# Designing a minibinder against the antitoxin HigA

The target is HigA, the antitoxin of a Chitinophagaceae HigAB toxin-antitoxin module.

Target sequence: MEHITSKKMYHETMAEIEAIMAKGSANLTPEDDEKLDRLSEAVEIWEAKHYPMPMKPDFKTVIYHVMITNGFNQTQLSEELRISKAYLSGLLKGSKNPNLDIVKSLHNRFHLDGNMLLDCV

Starting binder: MPISDELLLRQILYQLVRNSRRIERGEPVDADQIIRVRSAAEELFEQGRDHPELRQRVRDALAELIELLRQ

Predicted starting complex, target first:
Amino acid sequence: MEHITSKKMYHETMAEIEAIMAKGSANLTPEDDEKLDRLSEAVEIWEAKHYPMPMKPDFKTVIYHVMITNGFNQTQLSEELRISKAYLSGLLKGSKNPNLDIVKSLHNRFHLDGNMLLDCV
Amino acid sequence: MPISDELLLRQILYQLVRNSRRIERGEPVDADQIIRVRSAAEELFEQGRDHPELRQRVRDALAELIELLRQ
């Protein structure tokens, strides 16, 4: 039920989070976990209001995420998306731009948010 | 009202750690939010050398999250 109401309180809350994390993840009690969750939520609410993060997603990170979570290498992903390995390699290097077809394919096949994918371009 | 590089690095760090802990607990995570936080972390790795200990903590947290996502 903690509400951050000032910049001073925000910094104090961040310091409290640091103190919990300094114990090491293996040493956290259930009380530490609950407190960390509560403090983190309060900080996120403050930051959304006062420091909205313009986190522009990077398309290569999207591709790597799909590879990681599905266990695909580049060959397998290029086959899944029905594109050449050279085109996929270019997307990962940033030498080629994604087109609407690959954005639609990622959205439809892997349920990635369409607005997030459009923010990449 | 620009956020300082230190606060941005801490914001990224805490979001990475919180996502890792949610995965470890079997709780759902938001793939779109994870992709955005990872993209921000990668960009900061390219742009600056200030706060080297904090940057290393972000690198370590990112590596842990990636390993958990592979499972």

All structures and binding changes here are computational predictions, not experimental observations.

## Candidate 1

What do the binder mutations Q11M and R25M in helix 1 do?

Result: Predicted binding is far weaker. Originally, Q11 hydrogen-bonds to target E47 and R25 forms a salt bridge with target D37. Methionine can reproduce neither bond, but the candidate has no reliable pose to show which loss matters.

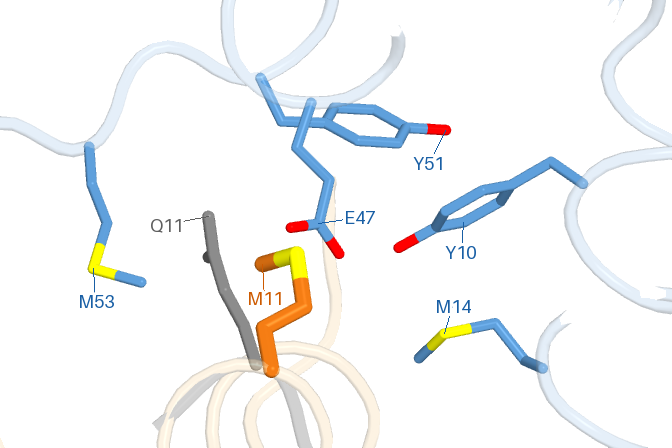
Q11M overlaid on the earlier pose near target E47 and M53, with the old side chain gray, the new orange and target residues blue. The close-ups each come from a single predicted structure, whose polar contacts are dashed; a bond that most other predictions lack is treated as absent in the text.

## Candidate 2

How does the binder fare with L13Y and I35Y?

Result: It scores far below the start. Binder L13 lies against target M21, and I35 against target V62, H65 and M116. Tyrosine may be too bulky at either site, though the uncertain pose leaves this open.

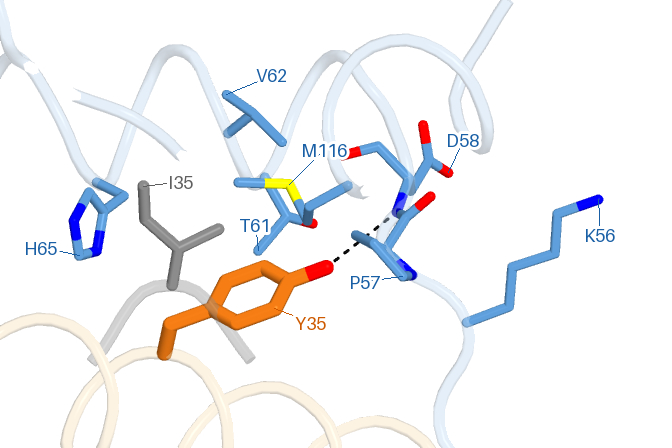
I35Y near target V62, H65 and M116.

## Candidate 3

What follows from I12V and R57Y?

Result: Predicted binding is weaker. Binder position 12 has no lasting target contact with either residue. In helix 3, R57Y gives up a salt bridge to target E18 without replacing it, the likelier cost.

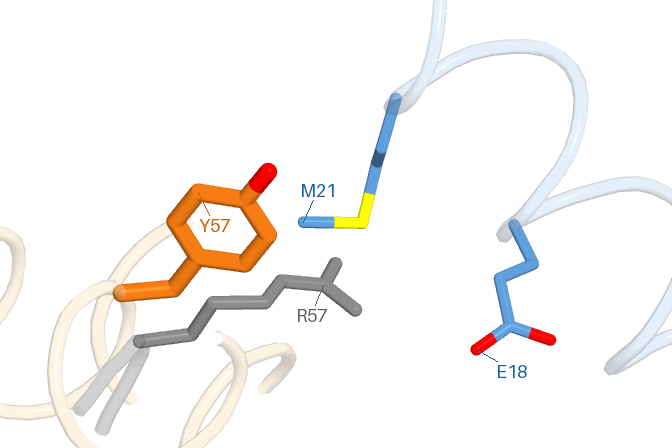
R57Y near target E18 and M21.

## Candidate 4

What happens with R25H and S39D?

Result: The candidate scores far below the start and cannot be placed reliably. Histidine is poorly suited to binder R25's salt bridge with target D37. Binder S39 hydrogen-bonds to the backbone of target D58, where an aspartate could meet repulsion.

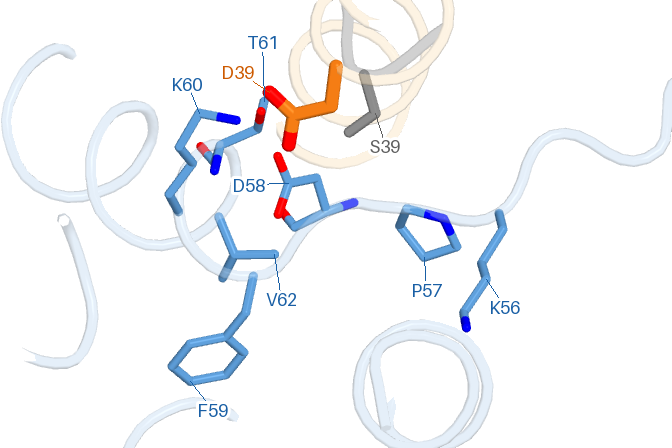
S39D overlaid on the earlier pose near target P57 and D58.

## Candidate 5

How do R10M and V17F affect helix 1?

Result: Predicted binding is stronger, making this the best design so far. Binder V17 touches only target M21, whereas F17 also reaches S25, L28 and L36. Filling this largely hydrophobic patch plausibly outweighs the loss of binder R10's salt bridge and Y14's hydrogen bond to target E18, although neither mutation is tested alone.

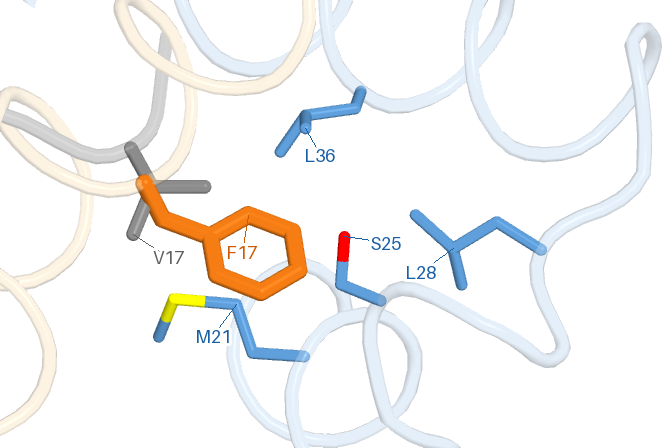
V17F among target M21, S25, L28 and L36.

## Candidate 6

What if R18H and R21Q are added?

Result: The candidate scores far below the best design so far, with no dependable pose. Binder R18 forms salt bridges with target D37, E41 and E44, and R21 with target D33. Removing two positive charges from this acidic face may be too much.

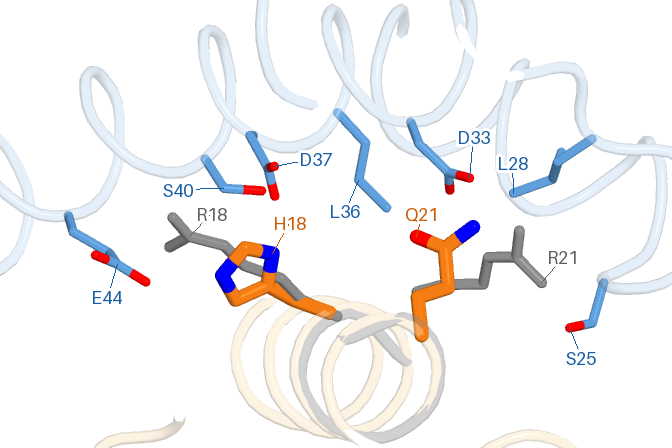
R18H and R21Q overlaid on the earlier pose near target D33, D37 and E44.

## Candidate 7

How do Q11E and R57Y work together?

Result: Predicted binding is much weaker, and the binder's placement is unresolved. Q11E would turn a hydrogen-bond partner of target E47 into a like charge, while R57Y again removes the arginine paired with target E18.

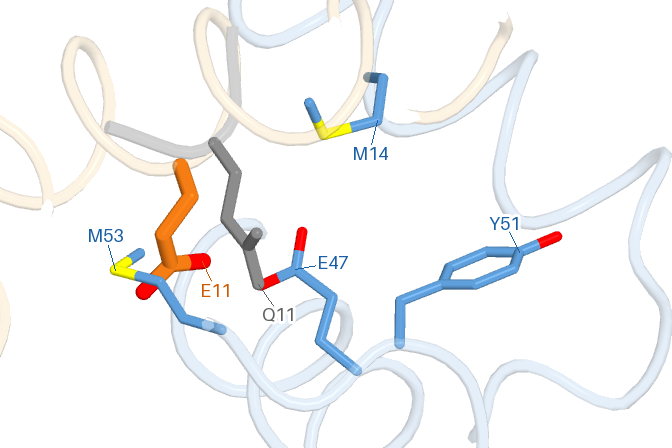
Q11E overlaid on the earlier pose near target E47 and Y51.

## Candidate 8

What is the effect of I3V with S39D?

Result: This pair scores far below candidate 5 and yields no trustworthy pose. I3V only trims a binder loop residue touching target Y51. Suspicion falls more on S39D, shared with candidate 4, which would put a negative charge beside target D58.

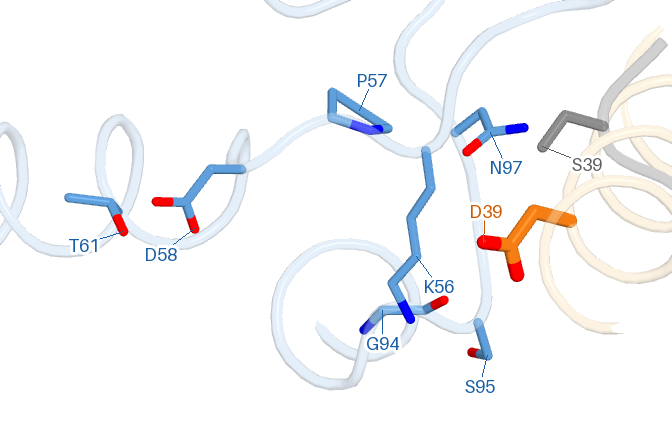
S39D near target P57, D58 and T61.

## Candidate 9

What do Y14K and E46Q change?

Result: The candidate scores above the best design so far and replaces it. Binder Y14 covers a broad patch and hydrogen-bonds to target E47. K14 still touches target I17 and V43 and forms salt bridges with E44 and E47. Binder position 46 stays off the interface, so the lysine's charge pairing is the likelier benefit.

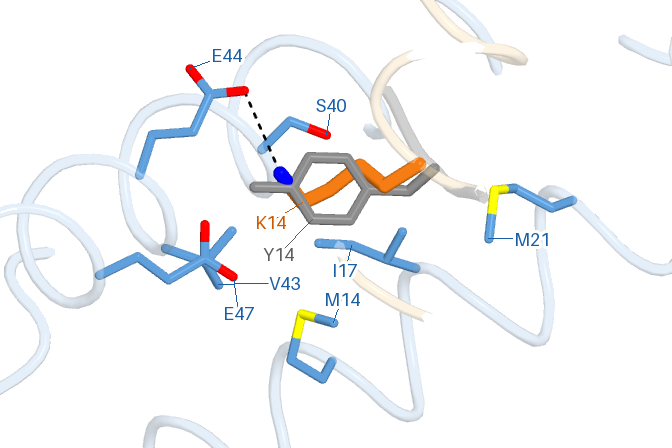
Y14K near target I17, V43, E44 and E47.

## Candidate 10

How does the binder respond to Q11L and L13M?

Result: Predicted binding is about the same, so candidate 9 stays. Binder L11 touches target E47 without glutamine's hydrogen bond, and M13 only grazes target M21, which L13 contacts more fully. The hydrogen bond thus appears dispensable.

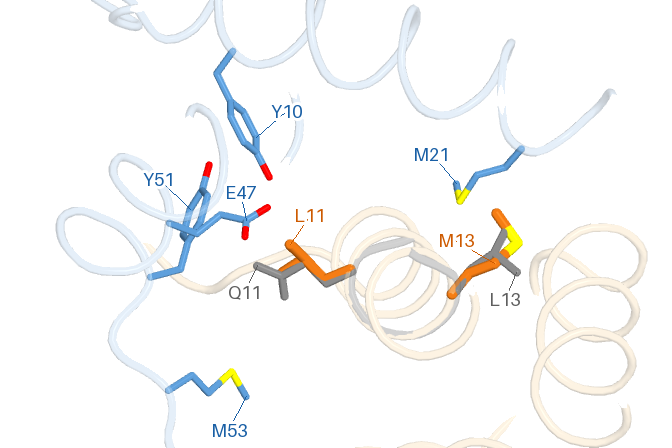
Q11L and L13M near target E47 and M21.

## Candidate 11

What about E64D and L69Q in helix 3?

Result: The candidate scores level with the best design so far and is not kept. Binder position 64 loses a faint contact with target S25, and position 69 keeps target T69 but loses H65. These contacts seem to contribute little.

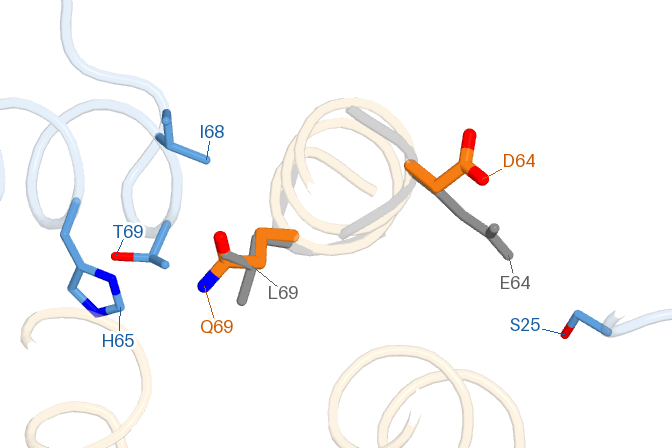
L69Q and E64D near target H65, T69 and S25.

## Candidate 12

What happens when Q11M is paired with R18H?

Result: Predicted binding is stronger, and both mutations carry forward. Binder M11 loses the hydrogen bond to target E47 but lies against E47 and Y51. Binder H18 trades arginine's salt bridges for a hydrogen bond to target D37, and binder L8 gains contact with target P54 and M55.

Better nonpolar contact may explain the gain. Both mutations appear earlier in much weaker candidates, so their partners there (R25M and R21Q), or the changes kept since, probably matter.

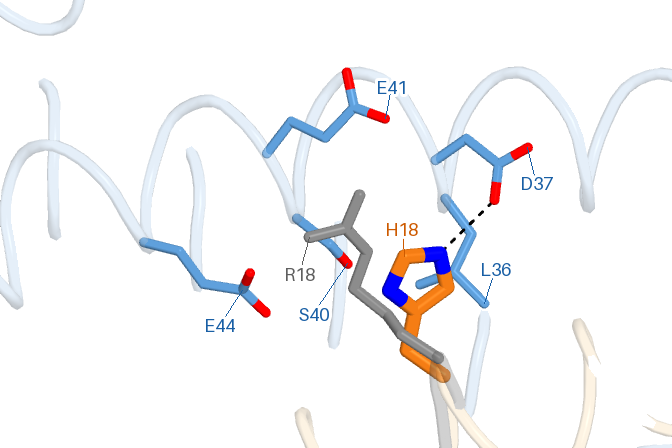
R18H near target L36, D37 and S40.

## Candidate 13

How do the loop mutations I3P and E27K fare?

Result: They score below candidate 12. Binder P3 still touches target Y51, and position 27 has no stable target contact before or after. Binder L8 loses target M55, but the contacts offer no clear explanation.

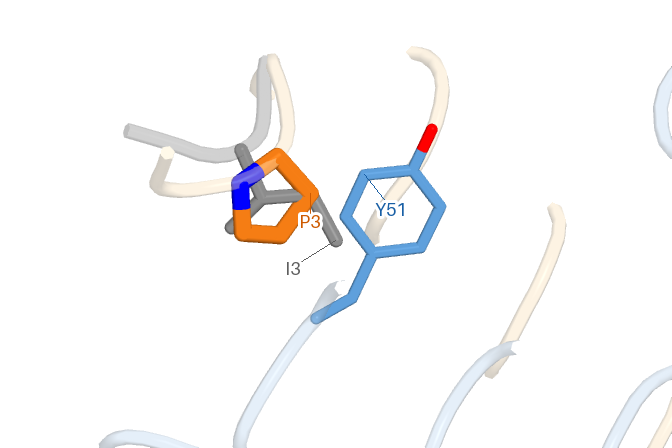
I3P beside target Y51.

## Candidate 14

What comes of R25E and L44K?

Result: Predicted binding is far weaker, with no credible pose. R25E would set a negative charge against target D33 and D37. L44K would put a charge where the binder's leucine meets target M55. Either mismatch could be responsible.

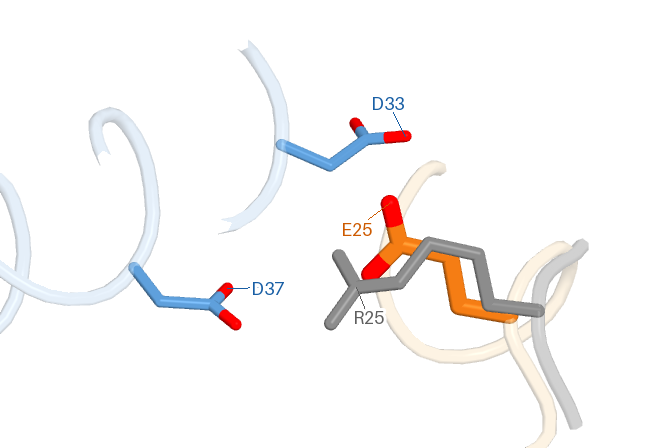
R25E overlaid on the earlier pose near target D33 and D37.

## Candidate 15

What is the outcome of L8D with S39Q?

Result: The candidate scores far below the best design so far. Binder L8 rests on target M53, P54 and M55, while D8 merely brushes M53. Binder Q39 keeps the backbone bond to target D58 and adds a hydrogen bond to T61. Losing hydrophobic contact is the more evident cost, though glutamine's size may also hurt.

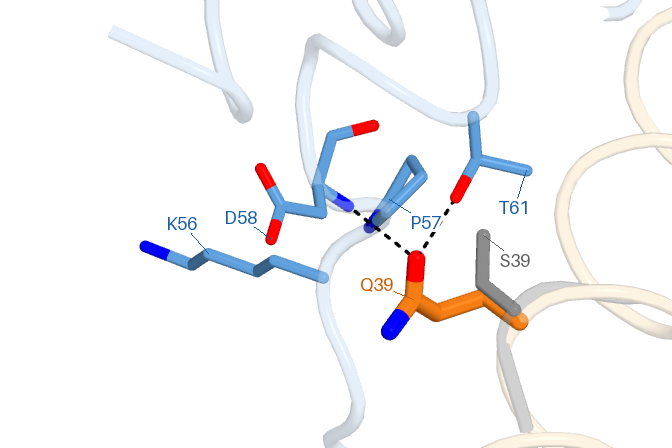
S39Q near target P57, D58 and T61.

## Candidate 16

How do S20A and R21Q compare with candidate 12?

Result: Predicted binding is weaker. Binder position 20 stays clear of the target. Binder Q21 reduces arginine's salt bridge with target D33 to a hydrogen bond and loses target S25 and L36, suggesting that both length and charge matter here.

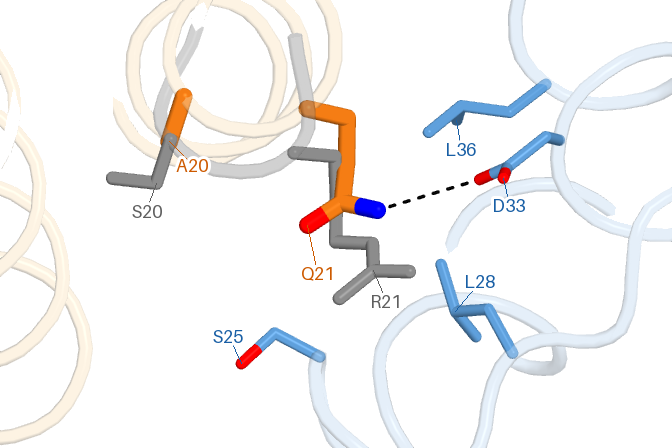
R21Q and S20A near target S25, L28, D33 and L36.

## Candidate 17

What do K14A and I66T do?

Result: They score far below the best design so far. Binder A14 touches only target M14, losing lysine's salt bridges to E44 and E47, and binder L8 leaves target M53 through M55. Binder T66 adds just a faint contact with target I68, so K14A is the probable cause.

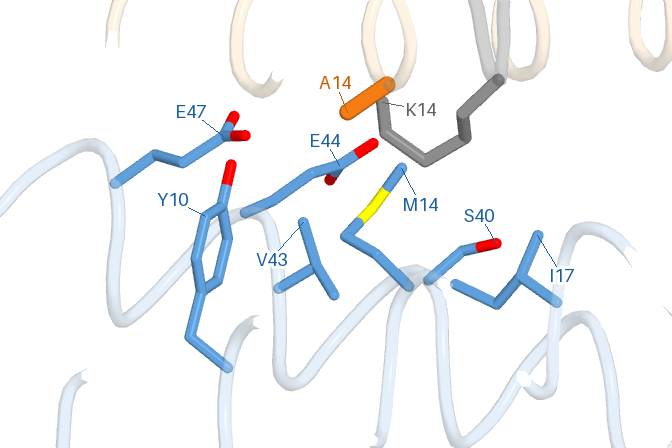
K14A near target M14, E44 and E47.

## Candidate 18

How does helix 2 respond to A31L and E43P?

Result: Predicted binding is much weaker. Binder L31 makes less contact with target H65 than alanine does, and P43 loses glutamate's contact with target M55. Proline may also distort the helix, but the two effects cannot be separated.

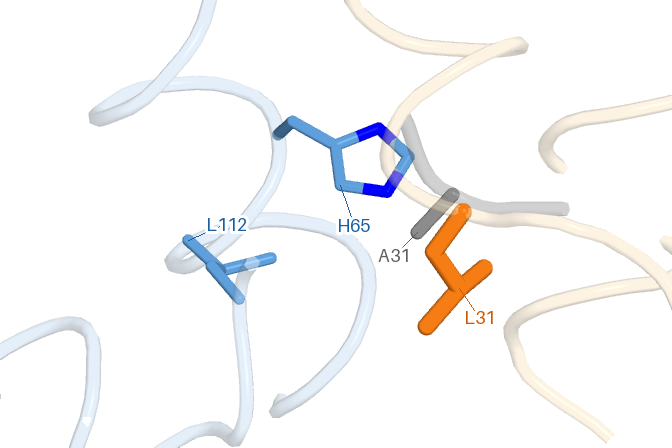
A31L near target H65 and L112.

## What the target wants

Candidate 12 is the best design overall and scores far above the start. It carries R10M, Q11M, Y14K, V17F, R18H and E46Q.

Final binder: MPISDELLLMMILKQLFHNSRRIERGEPVDADQIIRVRSAAEELFQQGRDHPELRQRVRDALAELIELLRQ

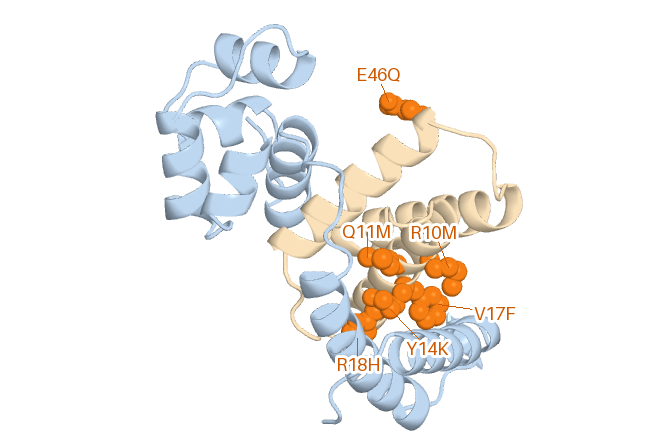
The final complex, with the target pale blue, the binder pale orange and mutated side chains as orange spheres.

Because mutations come in pairs, individual preferences are inferences. On binder helix 1, the predictions favor positive side chains facing the target's acids: K14 for E44 and E47, R21 for D33, and R25 for D37. Histidine can serve at binder position 18. They also favor hydrophobic binder residues: F17 against target M21, L28 and L36, L8 against M53 through M55, and M11 beside Y51.

On helices 2 and 3, they favor retaining binder I35 against target V62 and M116, a small S39 at the D58 backbone, L44 against M55, and R57 opposite E18. They disfavor acidic residues at binder positions 11, 25 and 39, charges at the hydrophobic positions 8 and 44, alanine at 14, extra bulk at 13, 31 or 35, and proline within helix 2.